# Shaping an antibody Fv around a leucine of lysozyme

A leucine on one helix of a gammaproteobacterial lysozyme lay at the heart of this site, where both antibody chains met it. Every structure and outcome described here was predicted by computer, and none was measured.

Target: MQISEKGLKKLKIYEGCSLTAYLCPARVWTIGYGHTRGVKPGDAITDEQATQFLLEDLAPVYLTIESNVKVPLTQGQFDALCSFIFNCGAGAFVRSTLLKKLNACDYKGAANEFMRWNQAGGRILPGLDARRASERTMFLS

Starting Fv: VH: EVQLQESGPSLVKPSQTLSLTCSVTGDSITRGFWSWIRKFPGNKLEYMGYIMYSGSPFYHPSLKSRISITRDTSKNQYYLQLNSVTTEDTATYYCASLSRYVWGAGTTVTVSS VL: DIVLTQSPATLSVTPGDSVSLSCRASQSVNEDLHWYQQKSHESPRLLIKYAAFKQSGIPSRFSGSGSGTDFTLSINSVETEDFGMYFCQQDSSRLFTFGGGTKLEIK

Here is the predicted structure of the unmutated complex.
């Protein structure tokens, strides 16, 4: 299974896009939808290249799902997990109560766990709340 | 339990194509990520590429012009073809499931005249 | 390519010694770092996934730590069965890579 066009469109909205290389707060050269690998100062890309980098950067996310989710997923559930893992990281997902509930076939319980992931640096961020709510809606669709 | 088994020639001449088969039991290759990895003399590991459950392959950029990874889902097998080999391609070749963290036993291939 | 640098290349110890094996990434791999052991004439065996998740059946003397760029595999009180090669591997990016390995050998 891979991210749907609808899921990809949602992910693009949340990640934002830069067509020129910039230095992120962690001092890592970044371009496109958060792509860092091989990025140099002065790099510039097209929208098509940014989408291609995003699709490439989803391959590790797909591997994370295939390795750790032991229950069937709908397309909406898969898309929601892709967006969640892309944002929060594979390690966070693997350690999460979301994954534990999901693998126990508690899909509704897993859906509700998205809302717990609304902080960065110990602060609740309203943008993460909105993203988690959208991901929960996608998971339940 | 998932098991992977490599098969193919142990000796290949320079400029020929190296062809290997990985036979998978205990899981379907229509799920997960299925890779080829090689270990050179001196114990260096190189990740060569994979074929994912969709059938889409990915190749290490240094090998992209010479490598092909394909599959036959009806046989539950996947394949490596490495074209135009040289003595630098002498290695032990492993097939491996990346999603299950399971490797085959490996097959040593020598490229020599 | 994300380069994984393992050090030391060779570590000679007496059984009972405690050791730490280092893996340093050329850029952050977050926690997407895994440790394999390969003994002579065997295929690699996964020890630790996601930096610190010990696999079922792996002895308690093994542990993993780290995140970002610096990772450590620790072995408390090395046993004779632990000698062999140790590799780190990352799957943070589409191009998966291995470290150069550390050979753990008897002194």
């Amino acid at each position: 299974m891979q991210i749907s066009e609808k899921g990809l469109k949602k992910l693009k909205i949340y990640e934002g896009c830069s067509l020129t290389a910039y230095l992120c707060p962690a001092r890592v050269w970044t371009i496109g939808y958060g792509h860092t690998r091989g990025v140099k100062p002065g790099d510039a890309i097209t929208d098509e290249q940014a989408t291609q980098f995003l699709l490439e950067d989803l391959a590790p996310v797909y591997l994370t799902i295939e390795s750790n989710v032991k229950v069937p997923l709908t397309q909406g559930q898969f898309d929601a997990l892709c967006s969640f893992i892309f944002n929060c990281g594979a390690g966070a997902f693997v350690r999460s109560t979301l994954l534990k509930k999901l693998n126990a076939c508690d899909y509704k319980g897993a859906a509700n766990e998205f809302m717990r992931w609304n902080q960065a640096g110990g602060r609740i961020l309203p943008g993460l709340d909105a993203r988690r709510a959208s991901e929960r809606t996608m998971f339940l669709s | 339990e998932v098991q992977l088994q490599e098969s193919g020639p142990s000796l290949v001449k320079p400029s020929q194509t190296l062809s290997l088969t990985c036979s998978v039991t205990g899981d379907s290759i229509t799920r997960g990520f299925w890779s080829w990895i090689r270990k050179f003399p001196g114990n260096k590991l190189e990740y060569m590429g994979y074929i994912m459950y969709s059938g889409s392959p990915f190749y290490h950029p240094s090998l992209k012009s010479r490598i092909s990874i394909t599959r036959d889902t009806s046989k539950n097998q996947y394949y490596l073809q490495l074209n135009s080999v040289t003595t630098e391609d002498t290695a032990t070749y492993y097939c491996a499931s990346l999603s299950r963290y399971v490797w085959g036993a490996g097959t040593t291939v020598t490229v020599s005249s | 390519d994300i380069v994984l640098t393992q050090s030391p290349a060779t570590l000679s110890v007496t059984p009972g010694d405690s050791v730490s094996l280092s893996c340093r990434a050329s850029q952050s791999v977050n926690e997407d770092l895994h440790w394999y052991q390969q003994k002579s004439h065997e295929s690699p065996r996964l020890l630790i996934k996601y930096a610190a998740f010990k696999q079922s059946g792996i002895p308690s003397r093994f542990s993993g730590s780290g995140s970002g760029t610096d990772f450590t595999l620790s072995i408390n009180s090395v046993e004779t069965e632990d000698f062999g090669m140790y590799f780190c591997q990352q799957d943070s990016s589409r191009l998966f890579t291995f470290g150069g390995g550390t050979k753990l050998e008897i002194k």

Binder residues carry HC (heavy chain) or LC (light chain), and all others belong to lysozyme. Numbering runs sequentially along each chain and follows no antibody scheme.

At the start, HC Phe33, HC Leu98, LC Asp91 and LC Phe96 surrounded that leucine, Leu63. Each new design was built on, and compared with, the best one so far: the working design.

## CDR-L1 and the CDR3 loops

The first design made LC D32S, replacing a CDR-L1 aspartate that grazed Ala90 and Gly91. In the model, the change seemed to help, and it was kept. LC Ser32 only brushed Ala90, while LC Lys49 gained a hydrogen bond to Asn68. Removing a charge beside an uncharged patch may have eased the cost of shedding water.

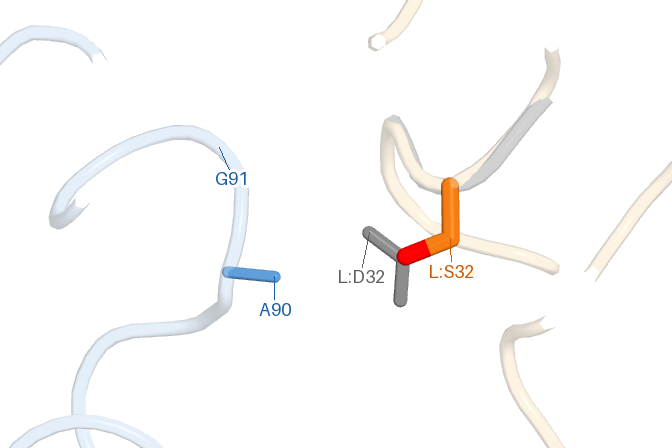
LC D32S near Ala90 and Gly91, with the old side chain gray, the new one orange and target residues blue. The close-ups each come from a single predicted structure, whose polar contacts are dashed; the description keeps to bonds found in a majority of the models.

LC R94L replaced a CDR-L3 arginine that lay against Glu56 and formed a salt bridge with it. In silico, affinity fell sharply. The leucine still touched Glu56 but could not pair with its charge, the likely cause of the loss. HC Tyr53 also lost touch with Glu66.

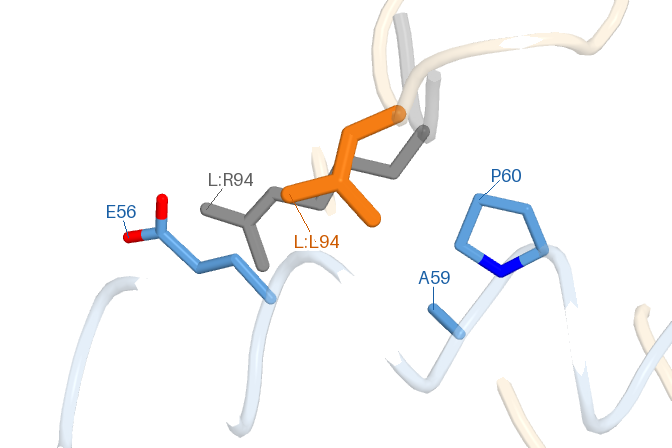
LC R94L with Glu56, Ala59 and Pro60.

Next came HC S99L/R100F with LC S93N. In CDR-H3, HC Ser99 rested on Glu66 and Ser67, its backbone hydrogen-bonded to the latter, and HC Arg100 bonded to the Glu66 backbone. LC Ser93 skimmed Arg37 and Pro60. The binder was now predicted to bind far less readily, and could not be placed reliably. Greasy side chains may have suited this polar stretch poorly, but no single replacement could be blamed.

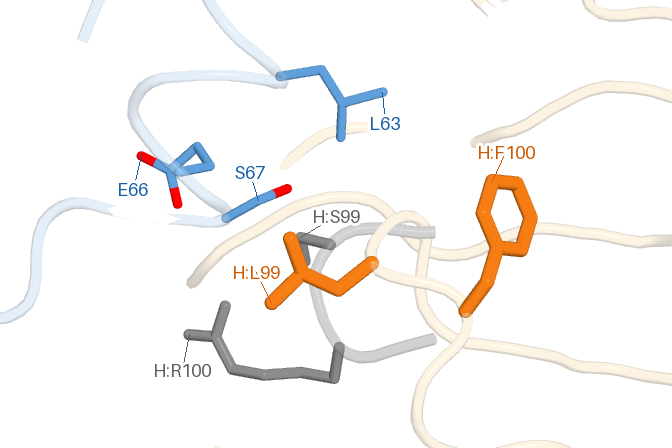
HC S99L/R100F, laid onto the earlier design's pose, with Leu63, Glu66 and Ser67.

LC S93T alone added a methyl group to that same serine by Arg37 and Pro60. It left computed affinity about unchanged and was not kept. The threonine grazed only Pro60, and HC Arg100 lost its bond to Glu66. So peripheral a position probably had little to gain from a methyl.

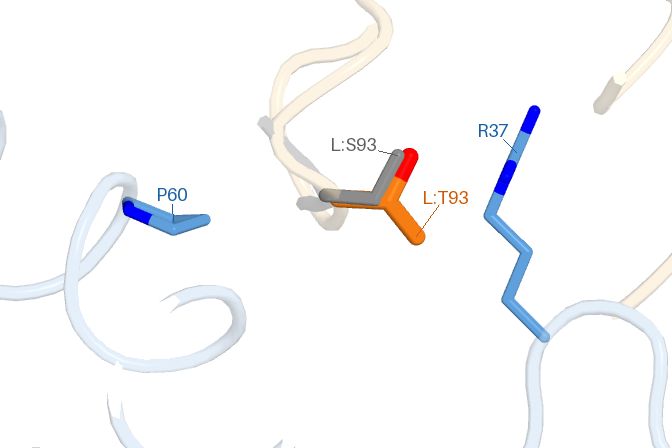
LC S93T with Arg37 and Pro60.

## Around the target's Tyr62 and Leu63

HC M52Y was combined with LC S32N/S92D. HC Met52, in CDR-H2, leaned on Tyr62, while LC Ser32 and LC Ser92 had only glancing contact with Ala90 and Pro60, respectively. With these replacements the binder was expected to bind more tightly, and this became the working design.

HC Tyr52 stayed against Tyr62 and hydrogen-bonded to the Met1 backbone, and LC Asn32 brushed Thr64 and Ala90. LC Asp92 formed a salt bridge with Arg37, which also met LC Ile2 and hydrogen-bonded to LC Gln27. HC Gly32 lost its backbone bond to Glu66, and HC Tyr53 its contact there. Engaging Arg37 plausibly helped, though the credit could not be divided.

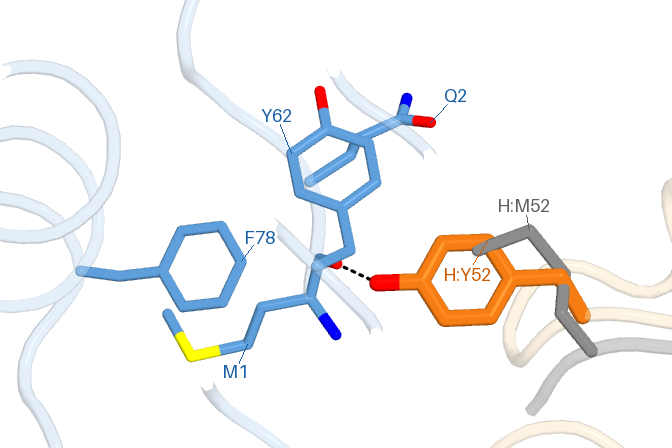
HC M52Y with Met1, Gln2, Tyr62 and Phe78.

HC F33Y added a hydroxyl to the CDR-H1 ring lying against Tyr62 and Leu63. The variant showed a large loss in predicted affinity. Yet the ring kept both neighbors and hydrogen-bonded to the Ala59 backbone, and LC Arg94 also reached Ala59. These contacts did not explain the loss; perhaps burying the hydroxyl cost more than its bond repaid.

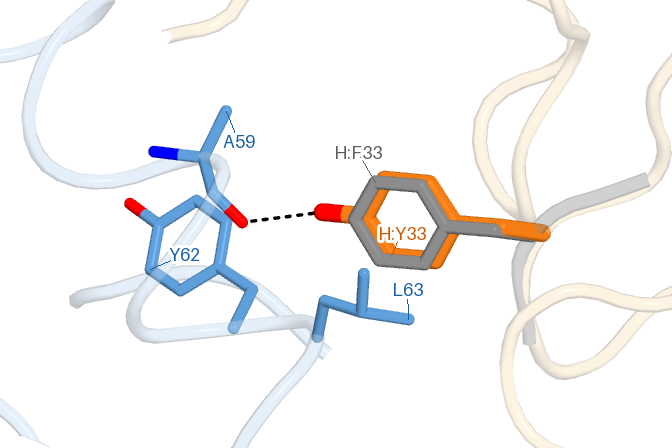
HC F33Y with Ala59, Tyr62 and Leu63.

HC Y52W with LC F53W/D91E enlarged the side chains at three places. HC Tyr52 touched Tyr62 and bonded to Met1, LC Phe53 covered Val94 and Arg95, and LC Asp91 adjoined Leu63. The combination seemed to hurt the modelled binding badly, leaving no dependable structure of the complex. Crowding was plausible, but its source was unknown.

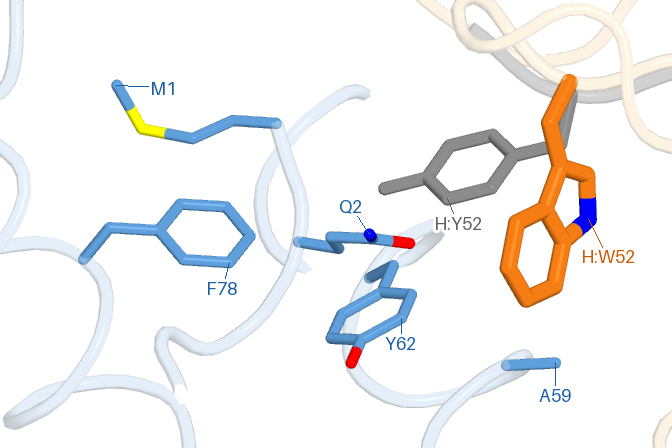
HC Y52W with Met1, Gln2, Ala59, Tyr62 and Phe78.

In HC Y50L/L98R with LC D92E, the outgoing residues had grazed Ala59, pressed on Leu63 and paired with Arg37, respectively. In silico, affinity dropped steeply, and the binding orientation was again uncertain. An arginine beside nonpolar Leu63 was a reasonable suspect, although it was never tested alone.

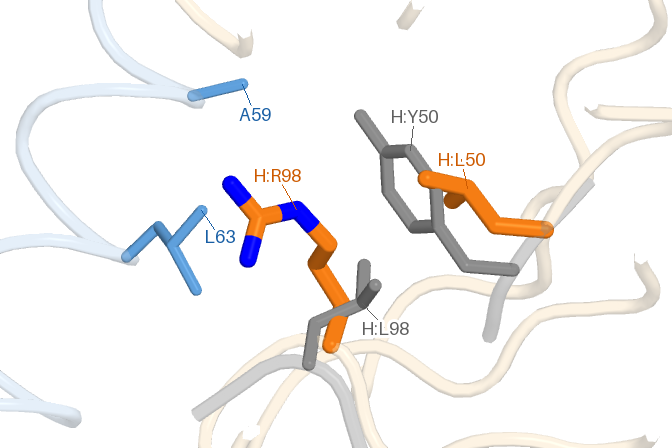
HC Y50L/L98R with Ala59 and Leu63.

## The target's Val94 patch and the helix at Glu66

LC F53I exchanged the CDR-L2 ring over Val94 and Arg95 for a branched aliphatic side chain. The binder was now predicted to bind more readily, and the replacement was carried forward. LC Ile53 retained both partners, while at Ser67 HC Ser99 gained contact and HC Tyr101 lost it. The compact isoleucine may have fitted the valine and the arginine's hydrocarbon stem better than a flat ring.

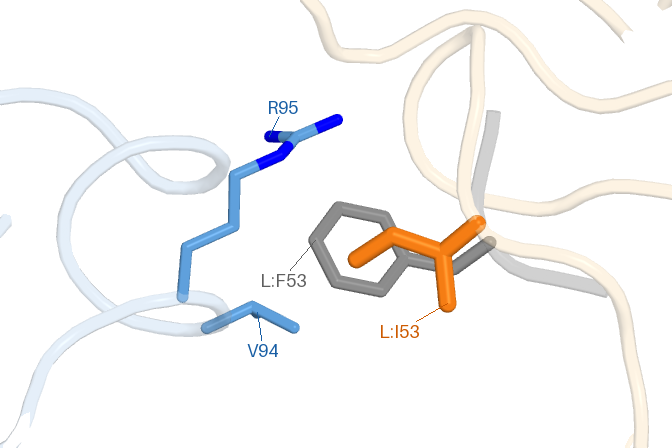
LC F53I with Val94 and Arg95.

HC L98M/S99N came with LC A52W. HC Leu98 sat against Leu63, HC Ser99 against Glu66 and Ser67, and LC Ala52 just reached Arg95. Together they lowered computed affinity greatly. HC Met98 merely skimmed Leu63 and Ser67, HC Asn99 kept the serine's neighbors, and LC Trp52 settled on Arg95. HC Tyr53 lost its bond to Met1. A looser central fit may have outweighed the new edge contact, though none of the replacements was isolated.

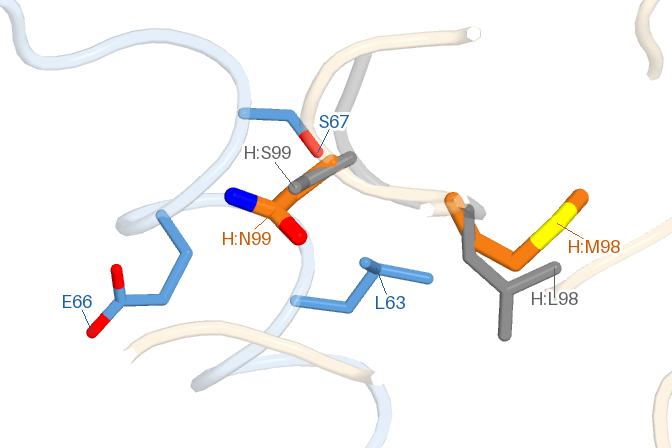
HC L98M/S99N with Leu63, Glu66 and Ser67.

HC G32H put a side chain on a CDR-H1 glycine that lay just within reach of Glu66. The binder was expected to bind much less tightly. The histidine hydrogen-bonded to Glu66, but HC Leu98 came away from Leu63, suggesting that the added bulk disturbed the center.

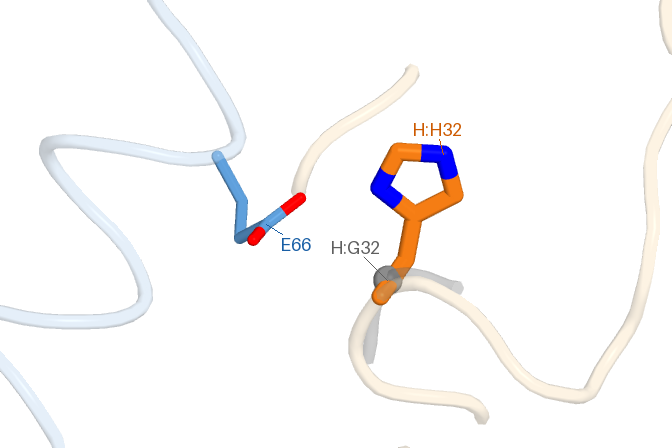
HC G32H with Glu66.

## The target's N-terminus and acidic residues

HC Y53W was joined by LC S28T/D91V. HC Tyr53 lay on Met1 and bonded to the backbone of Met1 and Gln2, the LC Ser28 backbone bonded to Arg37, and LC Asp91 touched Leu63. The variant showed no real change in predicted affinity and was set aside.

HC Trp53 covered Met1 and Gln2 but bonded only to Met1, while LC Thr28 and LC Val91 preserved their predecessors' contacts. Elsewhere, gains such as HC Phe33 reaching Ala59 came with losses such as LC Glu31 leaving Gly91. Each replacement may have been tolerated, or their effects may have cancelled.

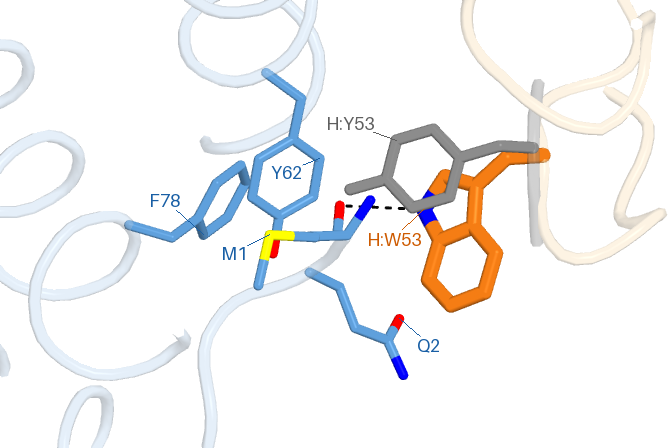
HC Y53W with Met1, Gln2, Tyr62 and Phe78.

LC R94Y revisited the arginine paired with Glu56. The change seemed to hurt predicted binding, though less severely than leucine had earlier. The tyrosine lay against Glu56 and Arg37, but the Glu56 salt bridge vanished, as did the LC Asp92 bridge and other contacts to Arg37. Both neutral replacements thus pointed to a need for positive charge here.

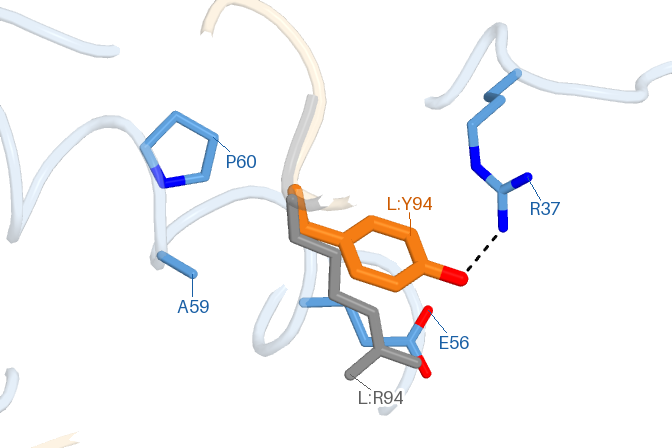
LC R94Y with Arg37, Glu56, Ala59 and Pro60.

HC S99Y, made alone, placed a ring where the serine met Glu66 and Ser67. In silico, affinity fell heavily, and no trustworthy arrangement of the complex emerged. Space was probably tight, which also fitted the earlier designs carrying leucine or asparagine here.

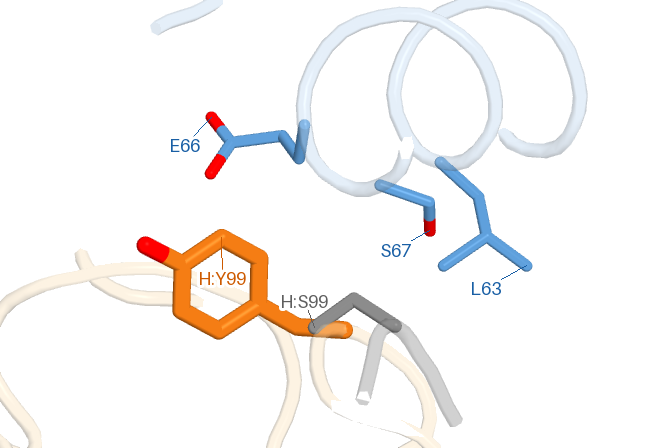
HC S99Y with Leu63, Glu66 and Ser67.

HC Y53E put an acid in place of the ring that covered Met1 and bonded to the backbone there and at Gln2. The binder was predicted to bind less readily. The glutamate kept the bond to Met1 but no longer nestled against it, and HC Leu98 lost Leu63. HC Tyr52 bonded to Met1, apparently without compensating. Given the tryptophan design, aromatic surface seemed to matter here.

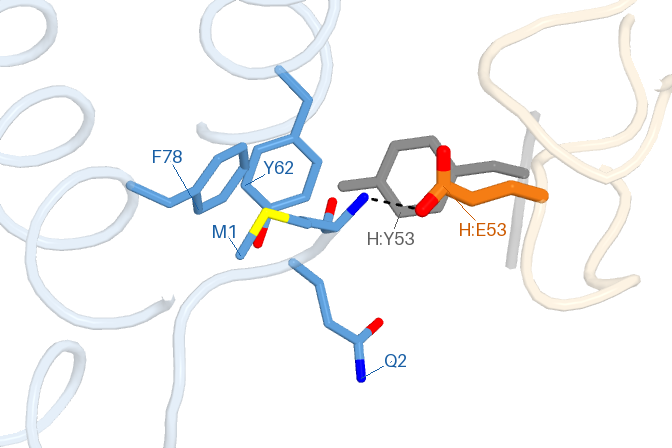
HC Y53E with Met1, Gln2, Tyr62 and Phe78.

HC R31G removed a CDR-H1 arginine that formed a salt bridge with Glu66. Computed affinity stayed about the same, and the arginine was retained. The glycine only grazed Glu66, so this bridge probably contributed little, perhaps because water competed for both charges.

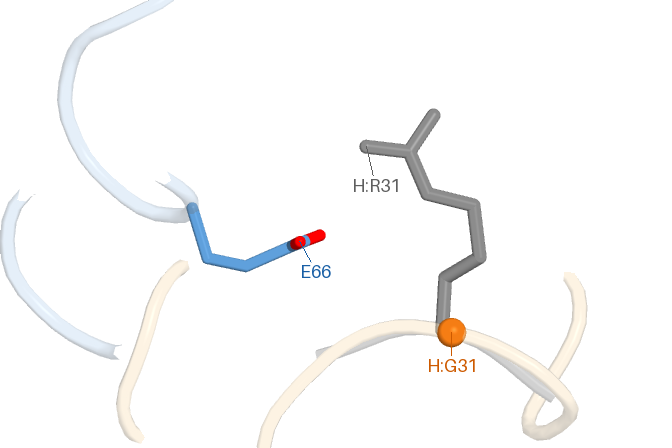
HC R31G with Glu66.

## What the site asks of a binder

The best design carried HC M52Y and LC D32N/F53I/S92D. It was predicted to bind far better than the starting Fv, with a confidently modelled interface.

Final Fv: VH: EVQLQESGPSLVKPSQTLSLTCSVTGDSITRGFWSWIRKFPGNKLEYMGYIYYSGSPFYHPSLKSRISITRDTSKNQYYLQLNSVTTEDTATYYCASLSRYVWGAGTTVTVSS VL: DIVLTQSPATLSVTPGDSVSLSCRASQSVNENLHWYQQKSHESPRLLIKYAAIKQSGIPSRFSGSGSGTDFTLSINSVETEDFGMYFCQQDDSRLFTFGGGTKLEIK

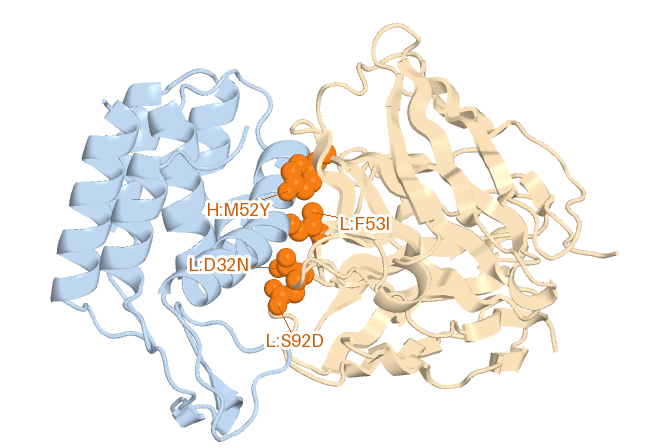
The final complex, with lysozyme pale blue, the binder pale orange and side chains that differ from the start as orange spheres.

The predictions favored a close, largely nonpolar fit around Leu63, with HC Phe33, HC Leu98 and LC Phe96 in place. At the edges, they favored an aromatic HC residue 53 over Met1 and a branched LC Ile53 over Val94 and Arg95. LC Tyr50 and LC Glu31 also engaged Arg95, but were never varied.

Among the charges, LC Arg94 opposite Glu56 mattered, whereas HC Arg31 opposite Glu66 appeared dispensable. LC Asp92 facing Arg37 and HC Tyr52 near Tyr62 were favored only as part of a group, along with a neutral LC Asn32.

The predictions argued against a hydroxyl on HC Phe33, an acid at HC position 53, and added bulk at HC Gly32 or HC Ser99. A new hydrogen bond was not, by itself, a sign of a better design.